# Mutating a helical minibinder against a DUF7683 domain

The surface covered by this binder was a stretch of β-strands carrying aromatic and glutamine side chains, bordered by loops rich in aspartate. It belongs to a DUF7683 domain-containing protein from Streptomycetaceae, and the sequence used may be just one domain of it. All structures here were computed rather than measured, so every effect on binding is a prediction.

Target sequence: MSSEDLGAVWVLQGFSKVDDFLRTEFPIGREQIMQLREVITPDADDPWMFDGYDVPIELWPAVDAILQCGPPDPGLDYQTGCYAAD

Starting binder, 93 residues: GWDEIERLAREVLERVENDPEIRGSEAGRVVERNAERILEGIREGPDAARSAVRSAIRRFRVKAEEFRRKGIDRYAEVLEDFVERLRELLERQ

Folding the sequences together gives this model.
């Protein structure tokens, strides 16, 4: 039983380049996070990407191919994130 | 300066280690990972340092909001304090 079964929710988060506040969230499914970790290598002790990871704009074609999230907003910087039920 | 941000990052690592309320907690782990990323960014150079600090601020805000929604206000307060201190120091760069 994984943390996904306990309500873990992965998201692609867009933050304002001006004030660093969160502006957008786009859902990431479990199958998609498994594909995404081949593009954005997580820390060795966090293979399920429960922490946040920067998504460099250079990787966007690969990220969009997995998430079908559309073009990046040039005013935002992006990270993966994960919310847990508890 | 970057010296002050480095000092703050080391201070937060020590605080996590020495505060029984946050030691071993999710909030403590979030602080530890991001403080370590800041220290690494500082060693790599100014662009990496600035990026690491901004990433930490962003991550701390998201987690603080999550903790507040769960009613874990103490963890949120710790993260919000570090955000305020990091932002102030970053503006001086």
């Amino acid at each position: 039983m994984s943390s996904e079964d306990l309500g873990a929710v992965w998201v692609l988060q867009g933050f304002s380049k001006v004030d660093d506040f969160l502006r957008t969230e786009f859902p990431i499914g479990r199958e998609q996070i498994m594909q995404l970790r081949e593009v954005i290598t997580p820390d060795a002790d966090d293979p399920w990407m429960f922490d946040g990871y920067d998504v460099p704009i250079e990787l966007w074609p690969a990220v969009d191919a997995i998430l079908q999230c559309g073009p990046p907003d040039p005013g935002l910087d992006y990270q993966t994130g994960c919310y847990a039920a508890d | 300066g970057w010296d002050e941000i480095e000092r703050l990052a080391r201070e937060v690592l020590e605080r996590v280690e020495n505060d029984p309320e946050i030691r071993g907690s999710e909030a403590g782990r979030v602080v530890e990972r991001n403080a370590e990323r800041i220290l690494e960014g500082i060693r790599e150079g100014p662009d990496a340092a600035r990026s690491a600090v901004r990433s930490a601020i962003r991550r701390f805000r998201v987690k603080a909001e999550e903790f507040r929604r769960k009613g874990i206000d103490r963890y949120a307060e710790v993260l919000e304090d570090f955000v305020e201190r990091l932002r102030e120091l970053l503006e001086r760069q």

At the start, the binder's helix 3 lay across the target's Gln13, Phe15, Gln79 and Tyr83 and reached the loop around Asp20. Helix 2 faced the target's Asp43, Asp45 and Asp51. Each mutant was made from, and compared with, the best design so far, called the current lead.

## R54Q

R54Q was predicted to impair binding. Arg54, on binder helix 3, had formed a salt bridge with the target's Asp20 and a hydrogen bond to the backbone of its Lys17. Glutamine, shorter and uncharged, only grazed Asp20. The binder's Lys63 picked up a hydrogen bond to the target's Cys82 backbone, apparently too little to compensate.

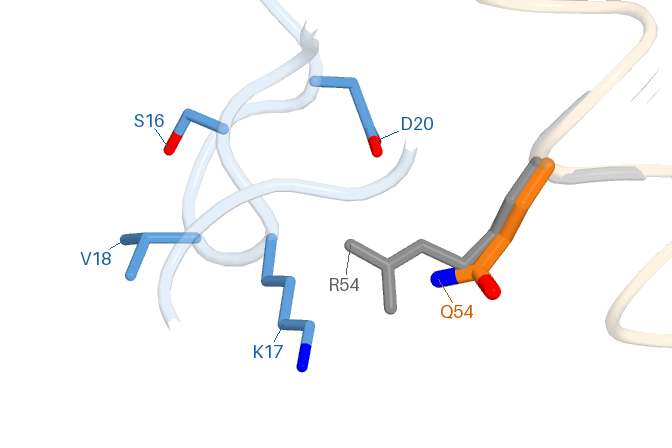
R54Q beside target Lys17 and Asp20, with the old side chain in gray, the new one in orange and target residues in blue. Each close-up shows one of several predicted models, with close polar atoms joined by dashes; the text goes by what most predictions agree on, which may be fewer bonds.

## R59G

With R59G, the models predicted severely impaired binding. The binder's Arg59 had reached from helix 3 into the target's strands, hydrogen bonding to Gln13, Gln79 and the backbone of Thr80. Glycine kept none of this, and the binder's Val62 also lost its contact with target Gln13. Glycine's poor fit for a helix may have added to the cost.

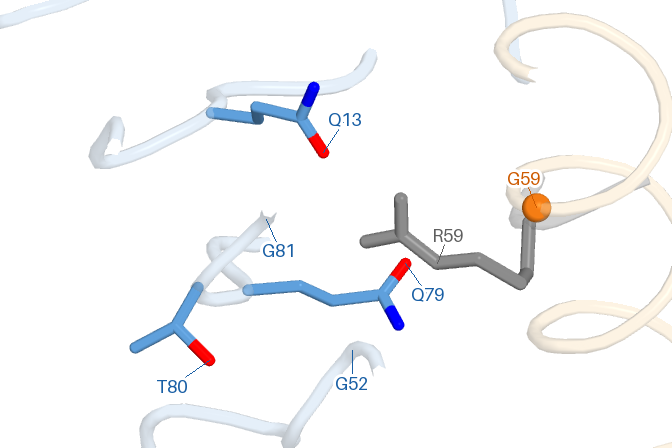
R59G with target Gln13, Gln79 and Thr80.

## R87K

R87K left predicted binding essentially unchanged and was not kept. Arg87, on binder helix 4, had only brushed the target's Asp19 and Asp20, and lysine made no lasting contact. The swap preserved the positive charge at a peripheral position, which may be why it mattered so little.

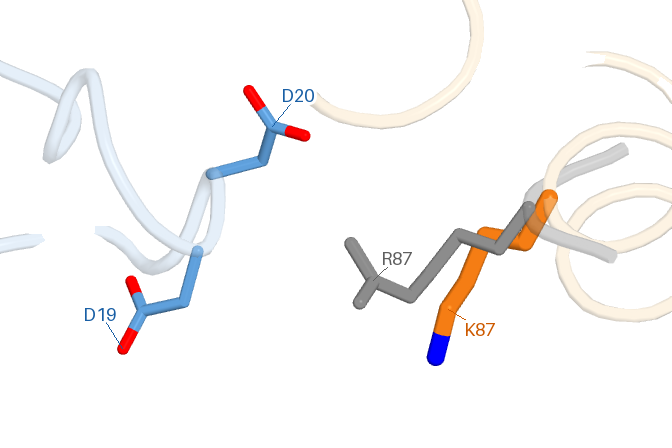
R87K near target Asp19 and Asp20.

## R29E

The charge reversal R29E, on binder helix 2, was predicted to impair binding. Neither side chain held a contact with the target, so direct interactions did not explain the result. Longer-range electrostatics is one possibility, since a more negative binder should be less attracted to such an acidic surface.

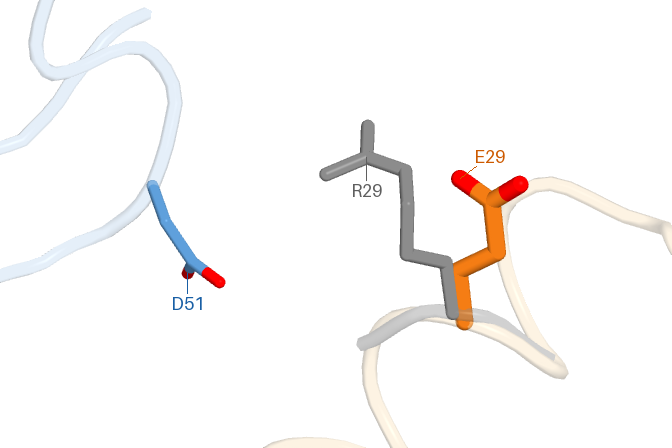
R29E and target Asp51.

## R69E

R69E, on binder helix 3, was also expected to impair binding. Arginine had made a glancing contact with the target's Tyr83, which glutamate lacked. Elsewhere, binder Arg33 settled against target Asp46 and binder Lys63 bonded to the backbone of target Cys82. With so little lost directly, the reversed charge was again a plausible cause.

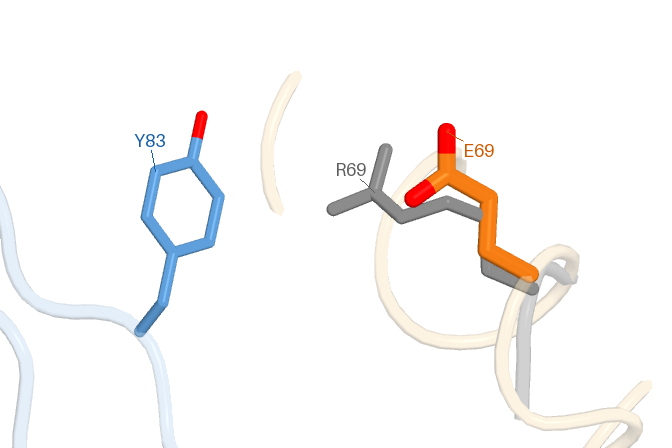
R69E next to target Tyr83.

## R59N+V62G+R69F

Together, R59N+V62G+R69F were predicted to impair binding greatly. The binder could no longer be placed reliably on the target, so the new contacts were unknown. In the current lead, Arg59 had bonded to the target's strands, Val62 had nestled among target Gln13, Phe15 and Tyr83, and Arg69 had been marginal. Altering polar and nonpolar contacts at once probably undermined helix 3, though this mutant could not apportion the damage.

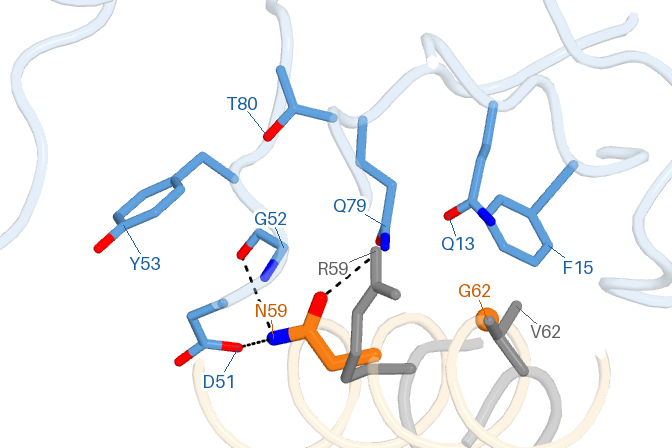
R59N and V62G with target residues including Gln13, Phe15 and Gln79.

## R54N+E66M+K70Y

R54N+E66M+K70Y was predicted to impair binding sharply, and it too gave no trustworthy bound arrangement. Binder Arg54 had held target Lys17 and Asp20 at one end of the site. At the other, binder Glu66 and Lys70 had hydrogen bonded to the target's Ala84 backbone while resting on its Tyr83 and Asp86, respectively. Helix 3 may thus have been loosened at both ends.

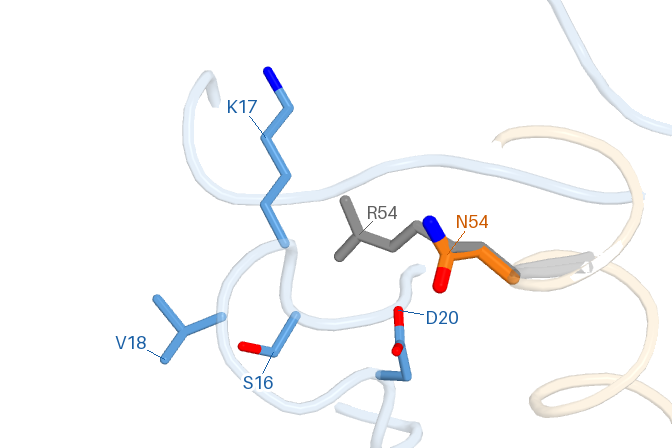
R54N, with the mutant laid onto the earlier design's pose, near target Lys17 and Asp20.

## R59N

On its own, R59N was enough to impair predicted binding severely. Asparagine kept a hydrogen bond to the target's Gln79 but lost those to Gln13 and the Thr80 backbone. Binder Val62 came away from target Gln13, while binder Lys63 gained a bond to the target's Cys82 backbone. Taken with the glycine result, this suggested that polarity alone was insufficient, and that the position needed arginine's reach, its charge or both.

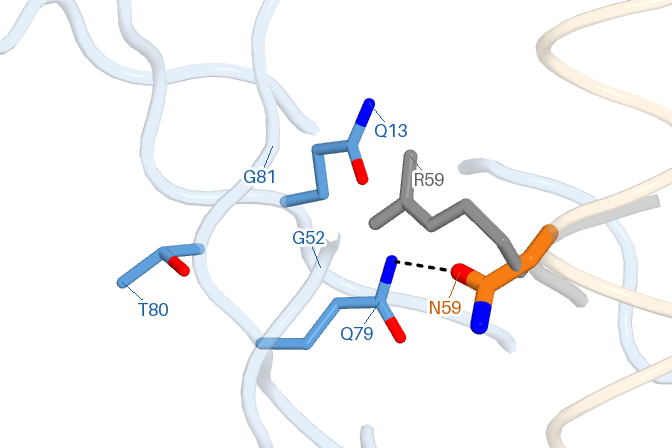
R59N facing target Gln13, Gln79 and Thr80.

## Y75Q

Y75Q was predicted to improve binding, and this mutant replaced the starting design as the current lead. Position 75 lay on binder helix 4, where neither tyrosine nor glutamine engaged the target. The contacts therefore gave no explanation, although an indirect effect on how the binder's helices sat together was conceivable.

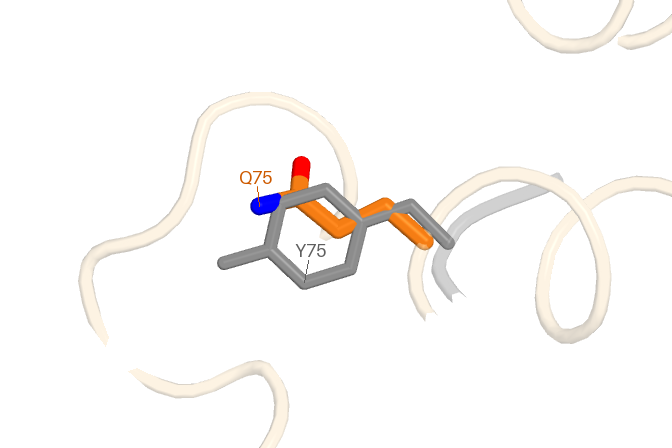
Y75Q, with no target residue close enough to be drawn.

## V12M+F67Y+K70F

The combination V12M+F67Y+K70F was predicted to improve binding further, and it was carried forward with Y75Q as the current lead. Binder positions 12, on helix 1, and 67, on helix 3, had no stable target contact before or after. At position 70, lysine's hydrogen bond to the target's Ala84 backbone gave way to a phenyl ring lying against target Asp86. That broad contact may have helped, but so might changes within the binder, and no mutation was tested alone.

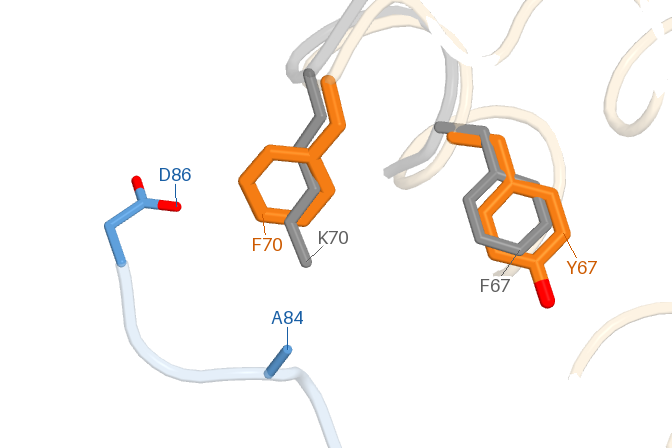
K70F and F67Y with target Ala84 and Asp86.

## R37F+I57K+F70M

R37F+I57K+F70M was predicted to impair binding heavily. Arg37, on binder helix 2, had made a salt bridge to target Asp43 and a hydrogen bond to the Gly52 backbone, whereas phenylalanine merely skimmed target Asp54. Methionine at binder position 70 lost the contact with target Asp86. The center shifted too: binder Arg59 let go of target Gln13 and Gly52, and the backbone of binder Ser55 lost a bond to target Gln79.

There were gains, as the binder's new Lys57 paired with target Asp20, its Arg61 bonded to that residue's backbone, and its Arg59 paired with target Asp54. New salt bridges apparently could not make up for the disruption.

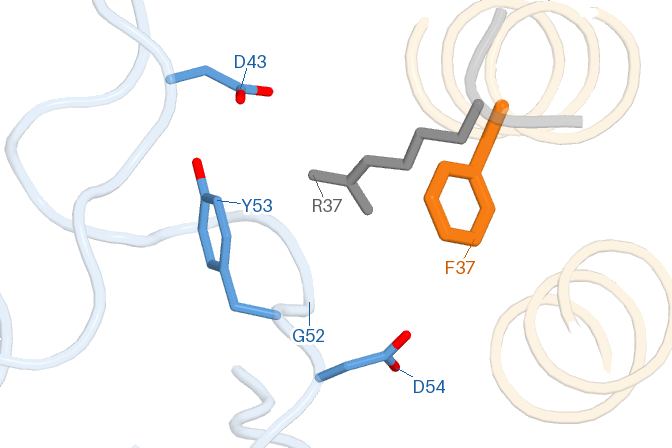
R37F among target Asp43, Gly52, Tyr53 and Asp54.

## I57L+R58Q+E66R

Binding was expected to be strongly impaired by I57L+R58Q+E66R. Binder Arg58 had lain on target Phe15 while forming salt bridges with Asp20 and Asp77. Glutamine still touched Phe15 and hydrogen bonded to target Asp20 and Gln79, but offered no charge. Binder Leu57 stayed marginal, and Arg66 kept glutamate's contacts with target Tyr83 and Ala84.

Nearby, binder Arg54 and Arg59 found salt bridges to target Asp77 and Asp54, respectively, while Arg59 and Ser55 lost hydrogen bonds to the target's strands. The contacts pointed toward R58Q as the main cost, but it was not isolated.

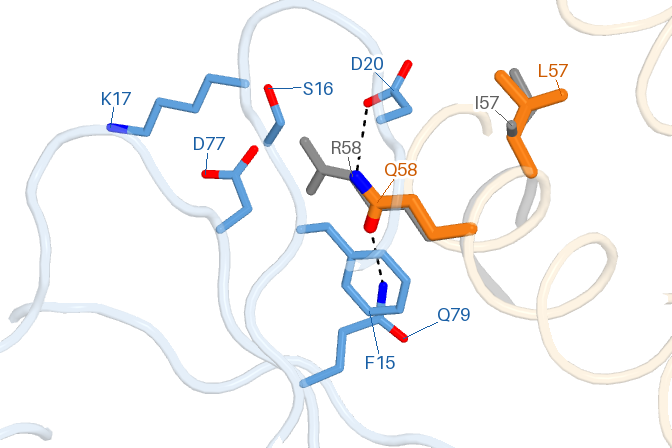
R58Q and I57L with target Phe15, Asp20, Asp77 and Gln79.

## E4P+F70L+V78I

E4P+F70L+V78I made no appreciable difference to predicted binding, so the current lead stayed. Binder positions 4, on helix 1, and 78, on helix 4, remained out of contact with the target. Leucine at 70 gave up phenylalanine's contact with target Asp86, suggesting that this contact was dispensable unless the other mutations offset its loss.

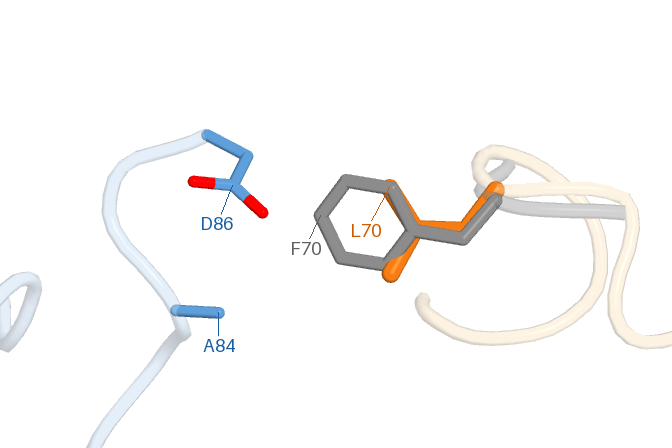
F70L near target Ala84 and Asp86.

## R33Q+S55V+R69W

The models predicted that R33Q+S55V+R69W would greatly impair binding. Arg33, on binder helix 2, had formed salt bridges with the target's Asp43, Asp45 and Asp51, and glutamine simply rested against Asp51. Valine at binder position 55 lost serine's hydrogen bonds to target Asp54 and Gln79, and Trp69 found no partner. A new salt bridge from binder Arg87 to target Asp20 did not rescue the mutant. Leaving the aspartate cluster without Arg33's charge was a likely contributor.

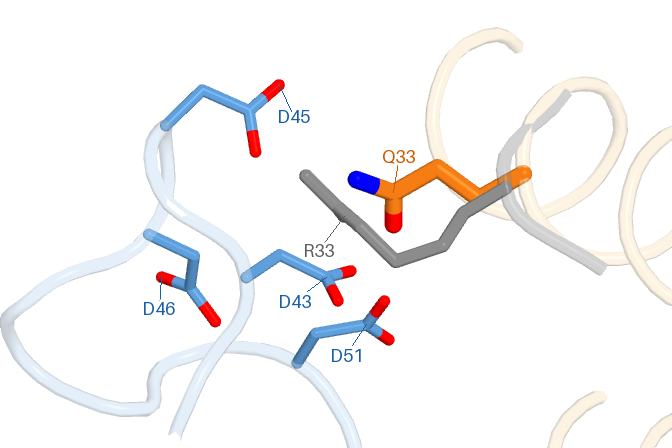
R33Q with target Asp43, Asp45, Asp46 and Asp51.

## R33Y+R58Y+R59L

R33Y+R58Y+R59L was predicted to impair binding drastically, leaving no dependable model of the complex. These binder arginines had engaged the target's Asp43 cluster, its Asp20 and Asp77, and its strand glutamines, respectively. Tyrosine and leucine supply bulk without charge, which probably suited these polar sites poorly.

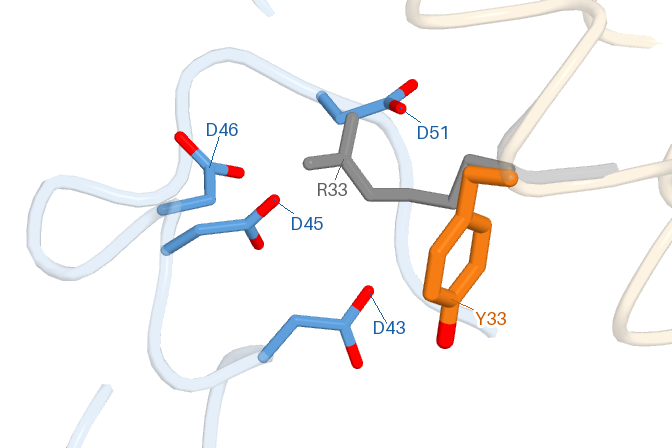
R33Y, with the mutant laid onto the earlier design's pose, beside target Asp43, Asp45 and Asp51.

## R54N+S55N+F70R

For R54N+S55N+F70R, the prediction was badly impaired binding. Binder Asn54, like the earlier glutamine, lost the bond to the target's Lys17 backbone and scarcely reached Asp20. Binder Asn55 still hydrogen bonded to target Asp54 and Gln79, although the nearby Arg59 lifted off target Gly52. Binder Arg70 only grazed target Ala84 and Asp86, so placing a positive charge near an aspartate did not ensure a salt bridge. Losing Arg54 plausibly explained part of the decline.

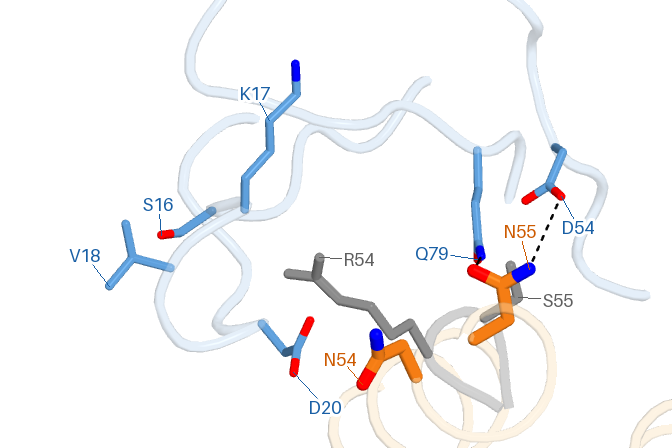
S55N and R54N with target Lys17, Asp20, Asp54 and Gln79.

## E66A

E66A was predicted to impair binding by a wide margin. Glu66, on binder helix 3, had lain against the target's Tyr83 and hydrogen bonded to its Ala84 backbone, and alanine did neither. Removing a negative charge might look attractive against an acidic target, but these specific contacts seemed to matter much more than net charge.

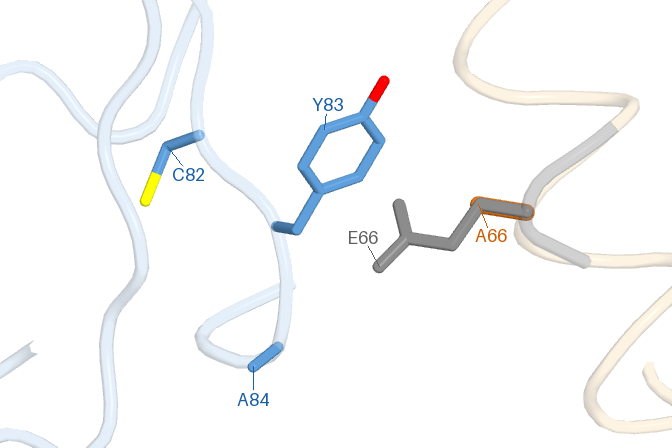
E66A alongside target Cys82, Tyr83 and Ala84.

## L8F+V30L+Q75Y

L8F+V30L+Q75Y was expected to impair binding. Binder positions 8 and 75 stayed off the target, and position 30 on helix 2 brushed target Asp51 with either side chain. Even so, hydrogen bonds from the binder's Ser55 backbone to target Gln79 and from its Arg59 to the target's Thr80 backbone disappeared. Restoring Tyr75 undid an earlier gain, which fit the outcome, but the bulkier Phe8 and Leu30 could also have nudged the helices.

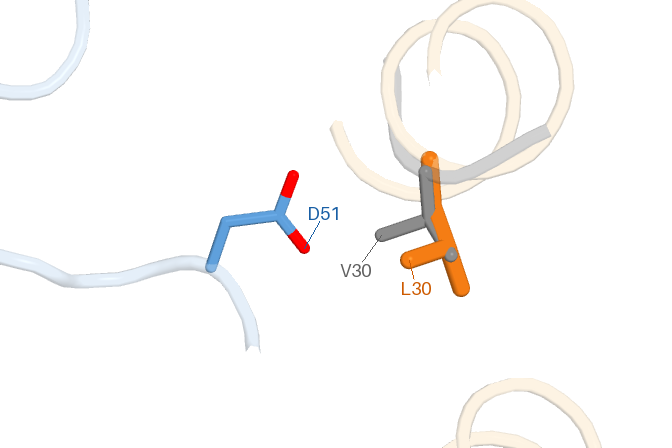
V30L near target Asp51.

## R33Y

As a single mutation, R33Y was predicted to impair binding severely. Tyrosine made only faint contact with target Asp43, where arginine had paired with Asp43, Asp45 and Asp51. The binder's Arg37, a helical turn away, also lost its bonds to target Asp43 and Gly52. Arg33 therefore appeared both to balance the acidic loop's charge and to help keep its neighbor engaged.

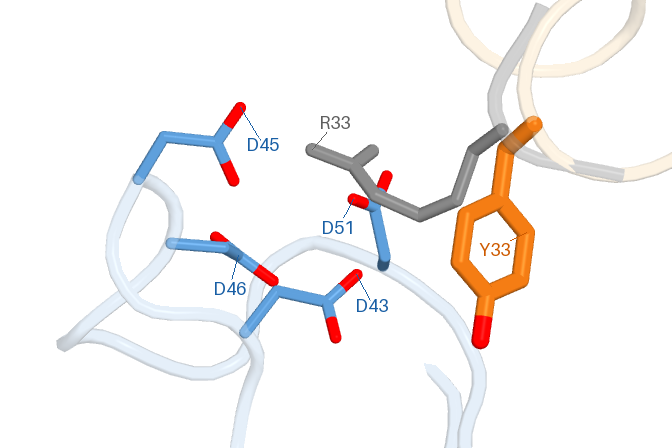
R33Y with target Asp43, Asp45, Asp46 and Asp51.

## The final design: V12M+F67Y+K70F+Y75Q

The best design combined Y75Q with V12M+F67Y+K70F. It was predicted to bind far better than the starting binder, and its interface was modeled with confidence.

Final sequence: GWDEIERLAREMLERVENDPEIRGSEAGRVVERNAERILEGIREGPDAARSAVRSAIRRFRVKAEEYRRFGIDRQAEVLEDFVERLRELLERQ

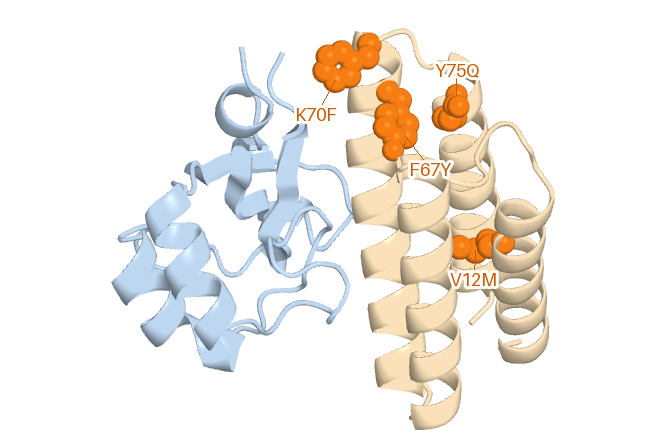
The whole final complex, with the target in pale blue, the binder in pale orange and side chains that differ from the start as orange spheres.

## What this target wants from a binder

The predictions favored long, positively charged side chains at particular places. Single mutations supported the binder's Arg33 at the target's Asp43, Asp45 and Asp51, its Arg54 at target Asp20, and its Arg59 at target Gln13, Gln79 and Thr80. Binder Arg37 and Arg58 also looked important, though they were changed only alongside other residues.

Along helix 3, the models favored a side chain at binder position 66 long enough to lie on target Tyr83 and bond to the Ala84 backbone, as glutamate did. The best design also kept a small polar Ser55 and a nonpolar Val62 against the target's strands, on less direct evidence. Its Arg61 and Lys63 bonded to the target backbone but were never mutated. Binder position 70 seemed to accept phenylalanine or leucine.

The changes to avoid, by these predictions, were replacing interface arginines with neutral residues, trimming Glu66 to alanine, and turning peripheral arginines into glutamates. The predicted gains came from mutations at the rim or away from the target, with the central contact residues left in place.